Researcher: The target is a glutaredoxin family protein from Microbacteriaceae, and the binder is a nanobody, numbered sequentially along its chain.

Target: MTADTGVTVEAPAITVTIFSKNDCTNCTNTEKQLDRRGVPYREINVQEDTAPREEFGGRTPFEHVVETYGRQMPVVVVNDHARIDWWAGARIDKMLDLVKQFDEVGQLIPEDQRVAR

Starting nanobody: QVQLQESGGGLVQAGGSLRLSCAASGRISSILLMGWYRQAPGKERELVATIAIGGSTRYADSVRGRFTIARDNAKNTVYLQMNSLNPEDTAVYYCNAEGFYSGDDEYYDYWGQGTQVTVSS

Co-folded model of the target and the binder:
């Protein structure tokens, strides 16, 4: 089989990290909207995930997020392998832009595989 | 709703040691980071040491190897052991606690009233 795999690789997977805390309505609402629209992400709860992490230079998730980004949860960090973009708090405009970004590169979770929210 | 009470300051000769204590009370389960800062006359307040609830510690370069921060979870108290003190360590030392309350936009930091450390030559 000599199919043209020389189109090589699709765009690298966009990664999304949501920093959250307990009892955070804006965190839950953001996650619900991304789940509904098929954007994959990982969640790091700064009140529960308290161990230092190598990916954060030996700092805890709490230390990392407040030093690097912001103090208003959620903090959503998007790495598309060209740059890191982020926002803090409830930002519908940013969330919709992120959905569009995923859609443009074909990385949305197929509708029949999405978490029902 | 976090209250911080420092103690342990005082006068000490150069080369001596002191141990500062900071007792936390109130909604202490929300604290994610505690630390010590200091302010000498005419200078800006500067970081001395921090300890995160997961045990991660950090120190200013000027105190590394001489000062040790530790936490006693049973007493909700953070300690700063200060050894090999020199006159440049003379300052008011402040305890700080950072964290989140429940709900949105509820980051906080609280400060103690400070405890004086004076190192004579």
């Amino acid at each position: 089989m000599t199919a043209d795999t020389g189109v090589t690789v699709e765009a690298p997977a966009i990664t999304v990290t949501i920093f959250s805390k307990n009892d955070c309505t804006n965190c839950t609402n953001t996650e619900k909207q991304l789940d509904r629209r098929g954007v994959p992400y990982r969640e790091i709860n700064v009140q529960e995930d308290t161990a230092p992490r190598e990916e954060f230079g030996g700092r805890t998730p709490f230390e990392h997020v407040v030093e690097t980004y912001g103090r208003q949860m959620p903090v959503v960090v998007v790495n598309d392998h060209a740059r890191i973009d982020w926002w803090a708090g409830a930002r519908i405009d940013k969330m919709l832009d992120l959905v569009k970004q995923f859609d443009e590169v074909g990385q949305l979770i197929p509708e029949d595989q999405r978490v029902a929210r | 709703q976090v209250q911080l009470q420092e103690s342990g300051g005082g006068l000490v000769q150069a080369g001596g040691s002191l141990r500062l204590s900071c007792a936390a009370s109130g909604r202490i389960s929300s604290i994610l980071l505690m630390g010590w800062y200091r302010q000498a006359p005419g200078k800006e307040r500067e970081l001395v040491a921090t300890i995160a609830i997961g045990g991660s510690t950090r120190y200013a370069d000027s105190v590394r190897g001489r000062f040790t921060i530790a936490r006693d979870n049973a007493k909700n108290t953070v300690y700063l052991q200060m050894n090999s003190l020199n006159p440049e360590d003379t300052a008011v030392y402040y305890c700080n606690a950072e964290g989140f309350y429940s709900g949105d936009d509820e980051y906080y930091d609280y400060w103690g009233q400070g405890t004086q450390v004076t190192v004579s030559s």

Modeller: All structures and binding effects here are computed rather than measured, and may be mistaken.

Researcher: The first design changes the nanobody's alanine 52 to isoleucine and serine 56 to asparagine in CDR2, and aspartate 104 to leucine in CDR3. What happens?

Modeller: Ala52 grazes the target's Thr60 and Glu63, Ser56 rests on its Pro52, and Ser56 and Asp104 hydrogen-bond to its backbone at Gly58 and Thr25, respectively. The design is predicted to bind much worse. No reliable pose emerges, and the three effects cannot be separated.

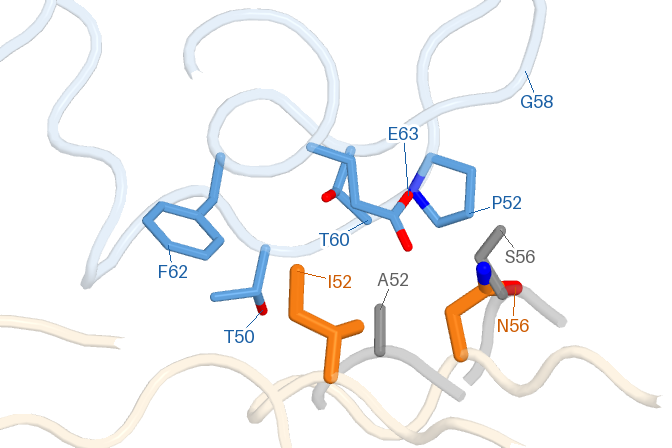
Serine 56 to asparagine and alanine 52 to isoleucine near target Pro52, Thr60 and Glu63, with old side chains gray, new ones orange and target residues blue. Here and below, any dashes link polar atoms that lie close in one sampled model; the text counts only contacts that most of the models share.

Researcher: What about leucine 33 to isoleucine, in CDR1?

Modeller: Leu33 lies against the target's helical Phe62 and Glu63. The modelled interaction gets much weaker, with no dependable pose. Isoleucine branches closer to the backbone, which may fit poorly in this particular sequence.

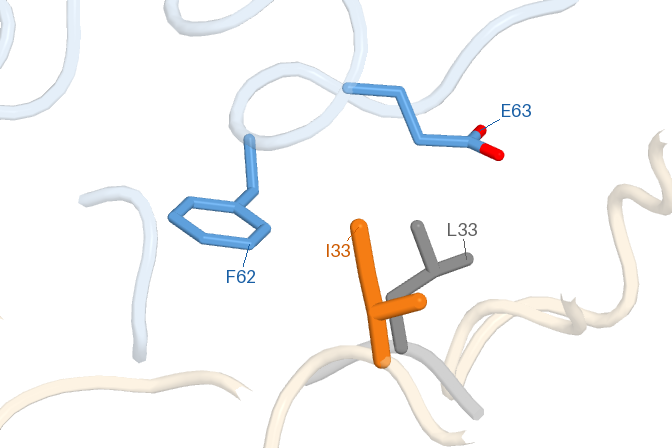
Leucine 33 to isoleucine beside target Phe62 and Glu63.

Researcher: And leucine 32 to tyrosine, glycine 54 to leucine and glycine 103 to tyrosine, one in each CDR?

Modeller: Leu32 contacts the target's Val46, Gln47 and Phe62, Gly54 skims its Thr50 and Pro52, and Gly103 makes backbone hydrogen bonds to its Lys21 and Asp23. Predicted binding is far worse, and the nanobody cannot be placed with confidence. Every replacement adds bulk, so crowding is plausible at any of them.

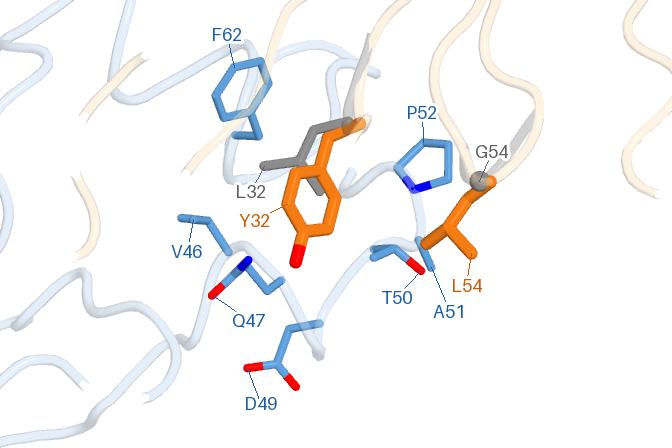
Leucine 32 to tyrosine and glycine 54 to leucine, overlaid on the parent's pose near target Val46, Gln47, Thr50 and Phe62.

Researcher: What does tyrosine 101 to glycine do in CDR3?

Modeller: Tyr101 hydrogen-bonds through its backbone to the target's Lys21. The modelled interaction gets stronger, and this becomes the parent sequence. Glycine keeps that bond, while Asp104 gains contact with the target's Cys24 and Thr25, and Ser56 bonds to its Glu63. A more flexible loop may settle more easily.

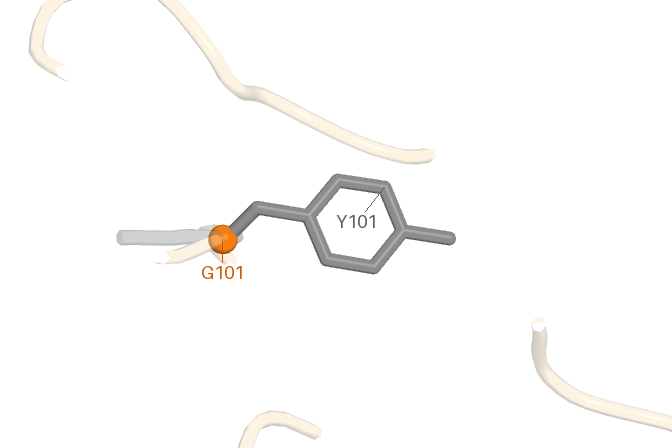
Tyrosine 101 to glycine, with no target residue close enough to be drawn.

Researcher: How does serine 56 to lysine compare?

Modeller: Ser56 now touches the target's Pro52 and hydrogen-bonds to its Gly58 backbone and Glu63. Lysine is predicted to bind worse, so serine stays. Only the Pro52 contact survives, probably because the long side chain cannot reproduce the hydroxyl's short-range bonds in this pose.

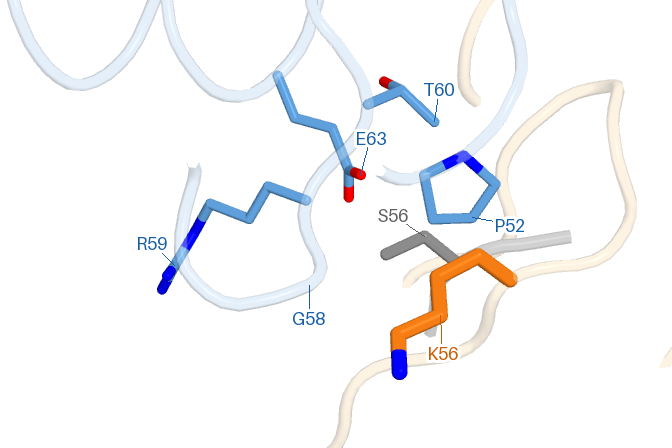
Serine 56 to lysine near target Pro52, Gly58 and Glu63.

Researcher: Next is glutamate 98 to isoleucine, in CDR3.

Modeller: Glu98 sits against the target's Phe62. Here the modelled interaction gets much stronger, giving a new parent sequence. Ile98 reaches both Phe62 and Val66, and this nonpolar helix face likely suits a hydrocarbon better than a charge. The pose also shifts: the nanobody's Ser30 gains a hydrogen bond to the target's Gln47, while Ser56 loses its bonds.

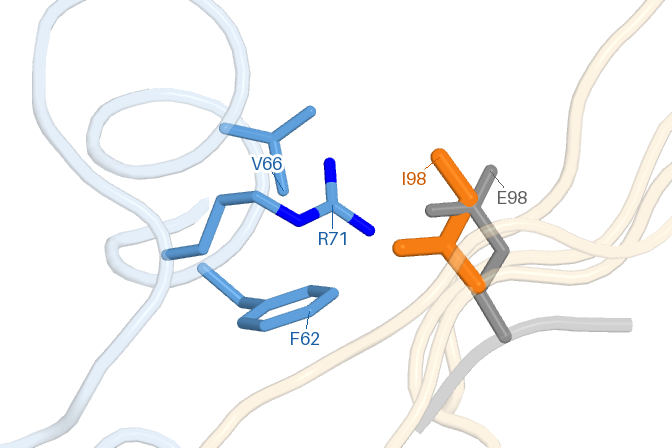
Glutamate 98 to isoleucine near target Phe62, Val66 and Arg71.

Researcher: What about glycine 54 to leucine alone?

Modeller: Gly54 only brushes the target's Thr50. The design is predicted to bind much worse. Leucine does pack against Thr50, so the contacts don't explain the loss. This bend in CDR2 may need glycine's backbone freedom.

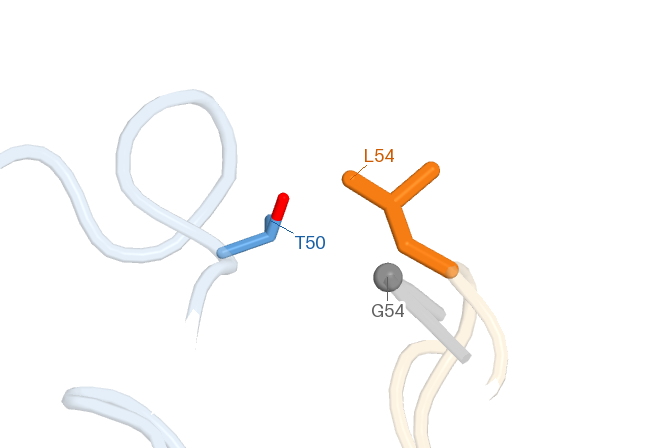
Glycine 54 to leucine beside target Thr50.

Researcher: And isoleucine 98 to phenylalanine?

Modeller: Ile98 covers the target's Phe62 and Val66. With phenylalanine the modelled interaction gets far weaker, and no convincing pose remains. The ring is nonpolar too, but probably too large or rigid for the space.

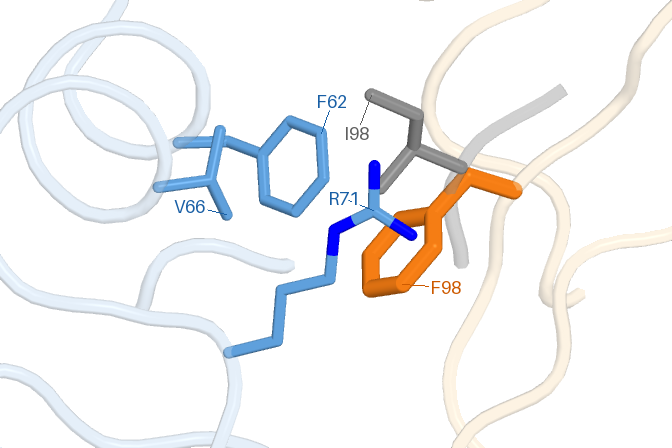
Isoleucine 98 to phenylalanine near target Phe62 and Val66.

Researcher: How does phenylalanine 100 to valine fare, in CDR3?

Modeller: Phe100 nestles among the target's Lys21, Val46, Phe62 and Met73. Valine is predicted to bind much worse, without a trustworthy pose. It is presumably too short to bridge those residues.

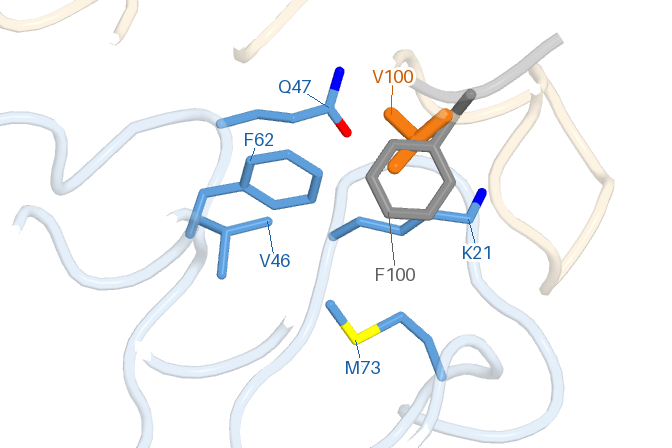
Phenylalanine 100 to valine among target Lys21, Val46, Phe62 and Met73.

Researcher: Now take leucine 33 to isoleucine, isoleucine 98 to lysine and, also in CDR3, tyrosine 107 to phenylalanine.

Modeller: Leu33 meets the target's Phe62 and Glu63, and Ile98 its Phe62 and Val66. Tyr107 spreads over its Phe62, Val66, Gly70, Arg71 and Met73, hydrogen-bonding to Gly70 and Arg71. The modelled interaction gets weaker. Ile33 keeps leucine's partners, but Lys98 loses Val66, and Phe107 retains only packing against Phe62 and Arg71. Thinner coverage of the helix may be responsible, though no single replacement can be blamed.

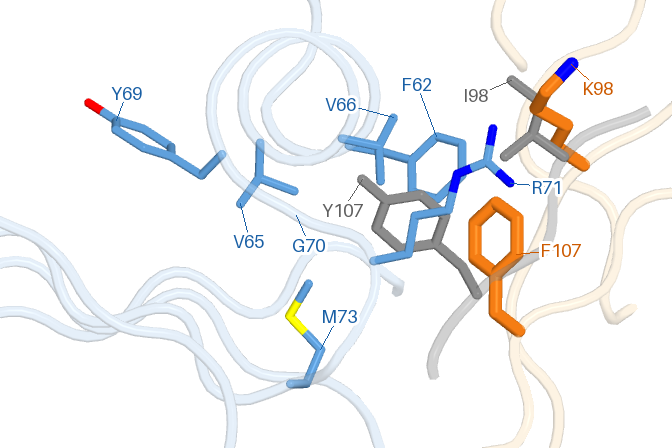
Tyrosine 107 to phenylalanine and isoleucine 98 to lysine near target Phe62, Val66 and Arg71.

Researcher: What about tyrosine 107 to lysine?

Modeller: Tyr107 has those same broad contacts, from the target's helix to the following loop. Predicted binding becomes far worse. The pose moves, Lys107 touches only Arg71, and Ile98 loses Val66. Lysine lacks the ring's flat surface, and its positive charge is probably unwelcome beside arginine.

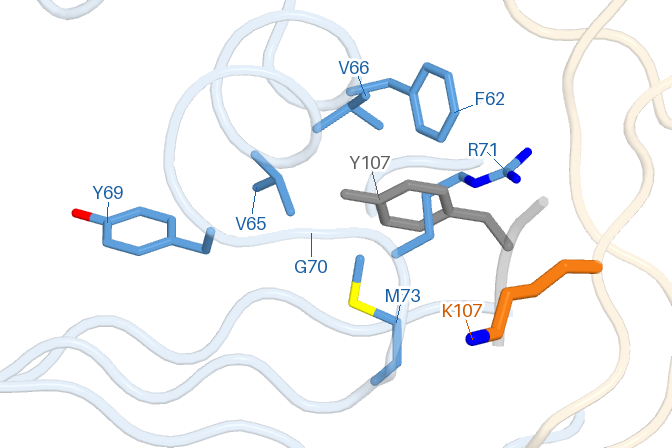
Tyrosine 107 to lysine near target Phe62, Val66 and Arg71.

Researcher: And aspartate 105 to isoleucine, in the same loop?

Modeller: Asp105 touches the target's Cys24, forms a salt bridge with its Lys21 and pairs backbones with its Met73. The modelled interaction gets much weaker, leaving the pose uncertain. Isoleucine cannot balance the lysine's charge, which likely removes an anchor.

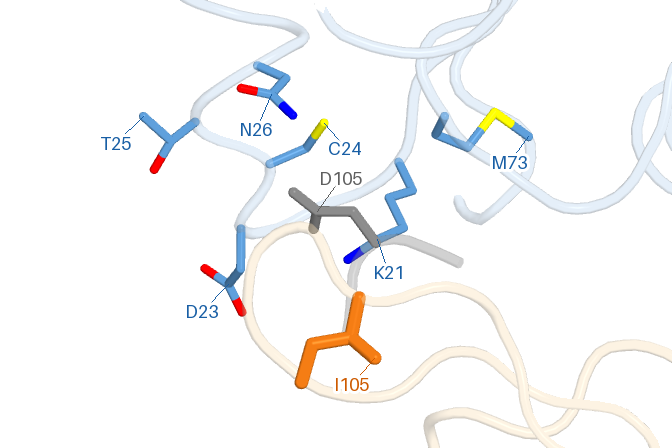
Aspartate 105 to isoleucine near target Lys21, Cys24 and Met73.

Researcher: What does leucine 32 to tryptophan do?

Modeller: Leu32 fits between the target's Val46, Gln47 and Phe62. This design is predicted to bind far worse and has no reliable pose. The double ring probably overfills the site.

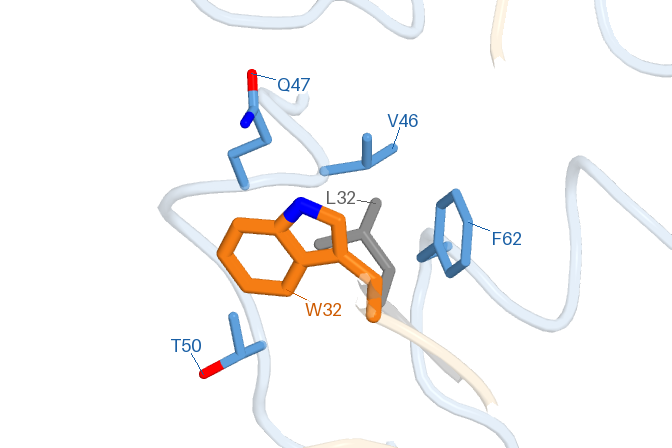
Leucine 32 to tryptophan near target Val46, Gln47 and Phe62.

Researcher: How about leucine 33 to isoleucine with aspartate 104 to serine and tyrosine 108 to phenylalanine, the last two in CDR3?

Modeller: Leu33 contacts the target's Phe62 and Glu63, Asp104 bonds through its backbone to the target's Lys21, and Tyr108 grazes its Arg71. The modelled interaction gets stronger, and all three enter the parent sequence. Each keeps its predecessor's contacts, while Phe100 gains the target's Gln47 and Tyr107 loses its Gly70 and Met73. That doesn't clearly explain the gain or single out a replacement. Ile33 fared badly alone in the starting sequence, so its effect seems to depend on context.

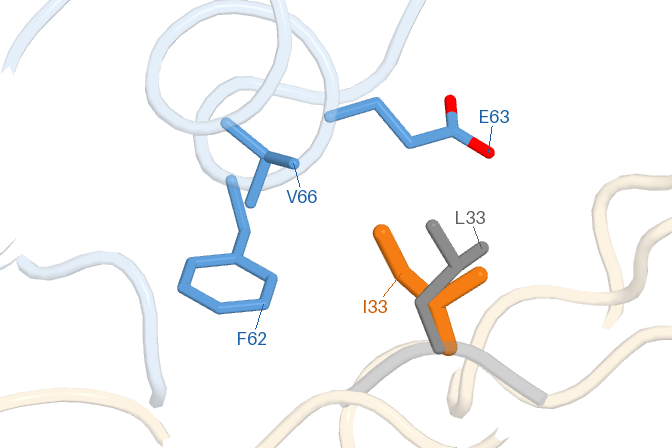
Leucine 33 to isoleucine near target Phe62, Glu63 and Val66.

Researcher: Next come glycine 54 to serine, isoleucine 98 to lysine and glutamate 106 to aspartate.

Modeller: Gly54 skims the target's Thr50, Ile98 covers its Phe62 and Val66, and Glu106 in CDR3 forms a salt bridge with its Arg71. The combination is predicted to bind much worse. Ser54 gains a hydrogen bond to Thr50, but Lys98 loses Val66. Asp106 pairs with the target's Lys21 instead, and Asp105 loses its own bridge there. Rearranged charges, lost packing or a stiffer CDR2 could each contribute.

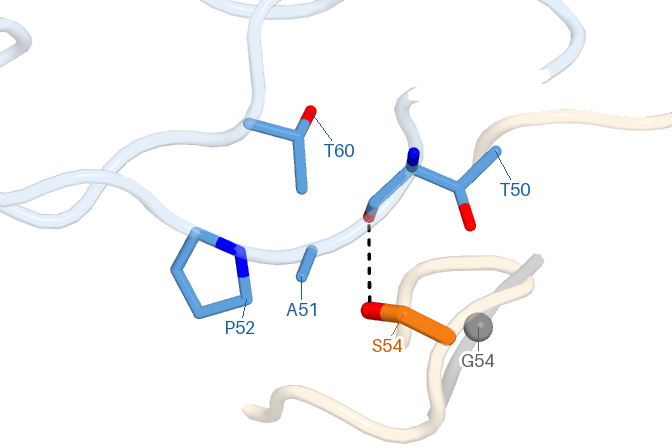
Glycine 54 to serine near target Thr50 and Pro52.

Researcher: What about leucine 32 to isoleucine, the nanobody's threonine 50 to serine in CDR2, and tyrosine 107 to glycine?

Modeller: Leu32 touches the target's Val46, Gln47 and Phe62, and the nanobody's Thr50 brushes the target's Glu63. Tyr107 lies on its Phe62, Val66 and Arg71, with backbone bonds to Arg71. The modelled interaction gets far weaker. Ile32 loses Val46, Ser50 has no lasting contact, and Gly107 keeps only the backbone bonds. The packing losses may add up.

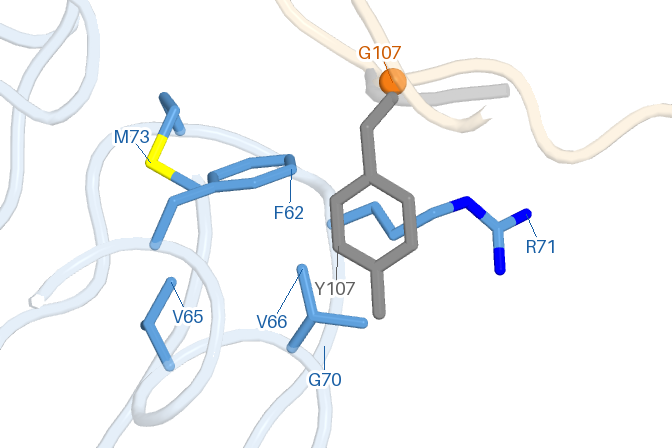
Tyrosine 107 to glycine near target Phe62, Val66 and Arg71.

Researcher: And tyrosine 107 to glycine by itself?

Modeller: The ring again starts on the target's Phe62, Val66 and Arg71. Without it the design is predicted to bind worse, though less severely than with all three replacements. The backbone bonds persist, and the nanobody's Asp109 takes over the Arg71 salt bridge from Glu106. The ring's packing therefore seems to matter in its own right.

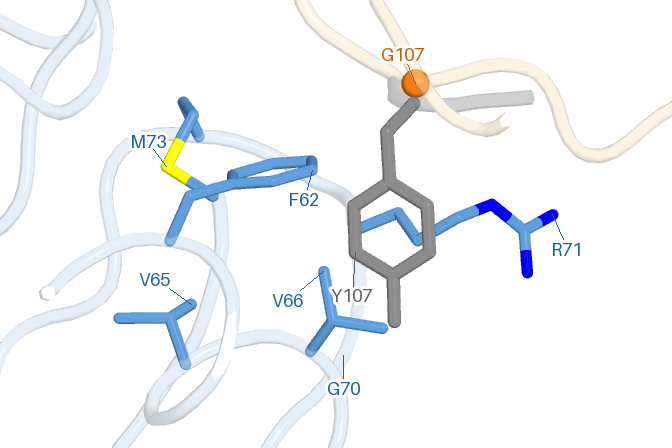
Tyrosine 107 to glycine as a single replacement, beside target Phe62, Val66 and Arg71.

Researcher: What does serine 56 to alanine do?

Modeller: Ser56 now simply rests on the target's Pro52. The modelled interaction is essentially unchanged, and the parent sequence stays. Alanine keeps the contact, so the hydroxyl appears dispensable in this pose.

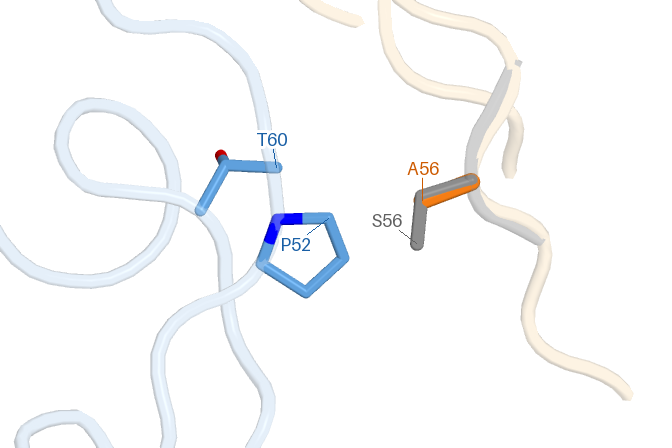
Serine 56 to alanine near target Pro52 and Thr60.

Researcher: Which design is best overall, and what does this target want?

Modeller: The best carries leucine 33 to isoleucine, glutamate 98 to isoleucine, tyrosine 101 to glycine, aspartate 104 to serine and tyrosine 108 to phenylalanine. It is predicted to bind far better than the start, with a confident interface.

Its sequence is: QVQLQESGGGLVQAGGSLRLSCAASGRISSILIMGWYRQAPGKERELVATIAIGGSTRYADSVRGRFTIARDNAKNTVYLQMNSLNPEDTAVYYCNAIGFGSGSDEYFDYWGQGTQVTVSS

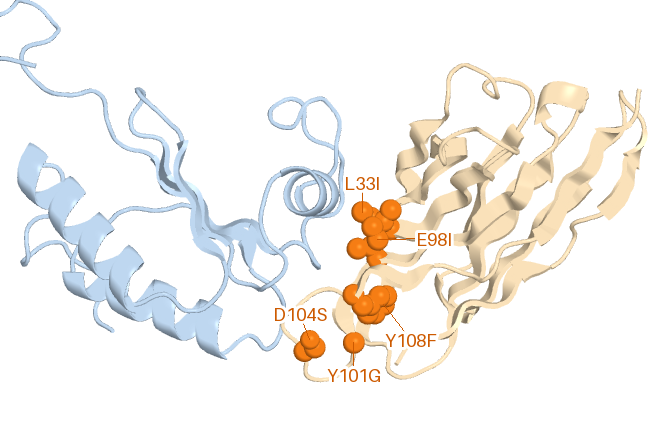
The final complex, with the target pale blue, the nanobody pale orange and side chains that differ from the start as orange spheres.

Modeller: The predictions favor well-fitted hydrophobic side chains around the target's Phe62. That means leucine at nanobody position 32, an aliphatic residue at 33, isoleucine at 98 reaching the target's Val66, and aromatic rings at 100 and 107. Around this core, the best design pairs Asp105 with the target's Lys21 and Glu106 with its Arg71, while the backbones at 104, 105 and 107 supply hydrogen bonds. Glycine is favored at 54 and 101, and a small residue at 56.

The predictions argue against bulky rings at 32 or 98, charge at 98, lysine at 107, losing the ring at 100 or 107, and a hydrophobic residue at 105. An extra contact, as leucine makes at 54, does not by itself improve predicted binding.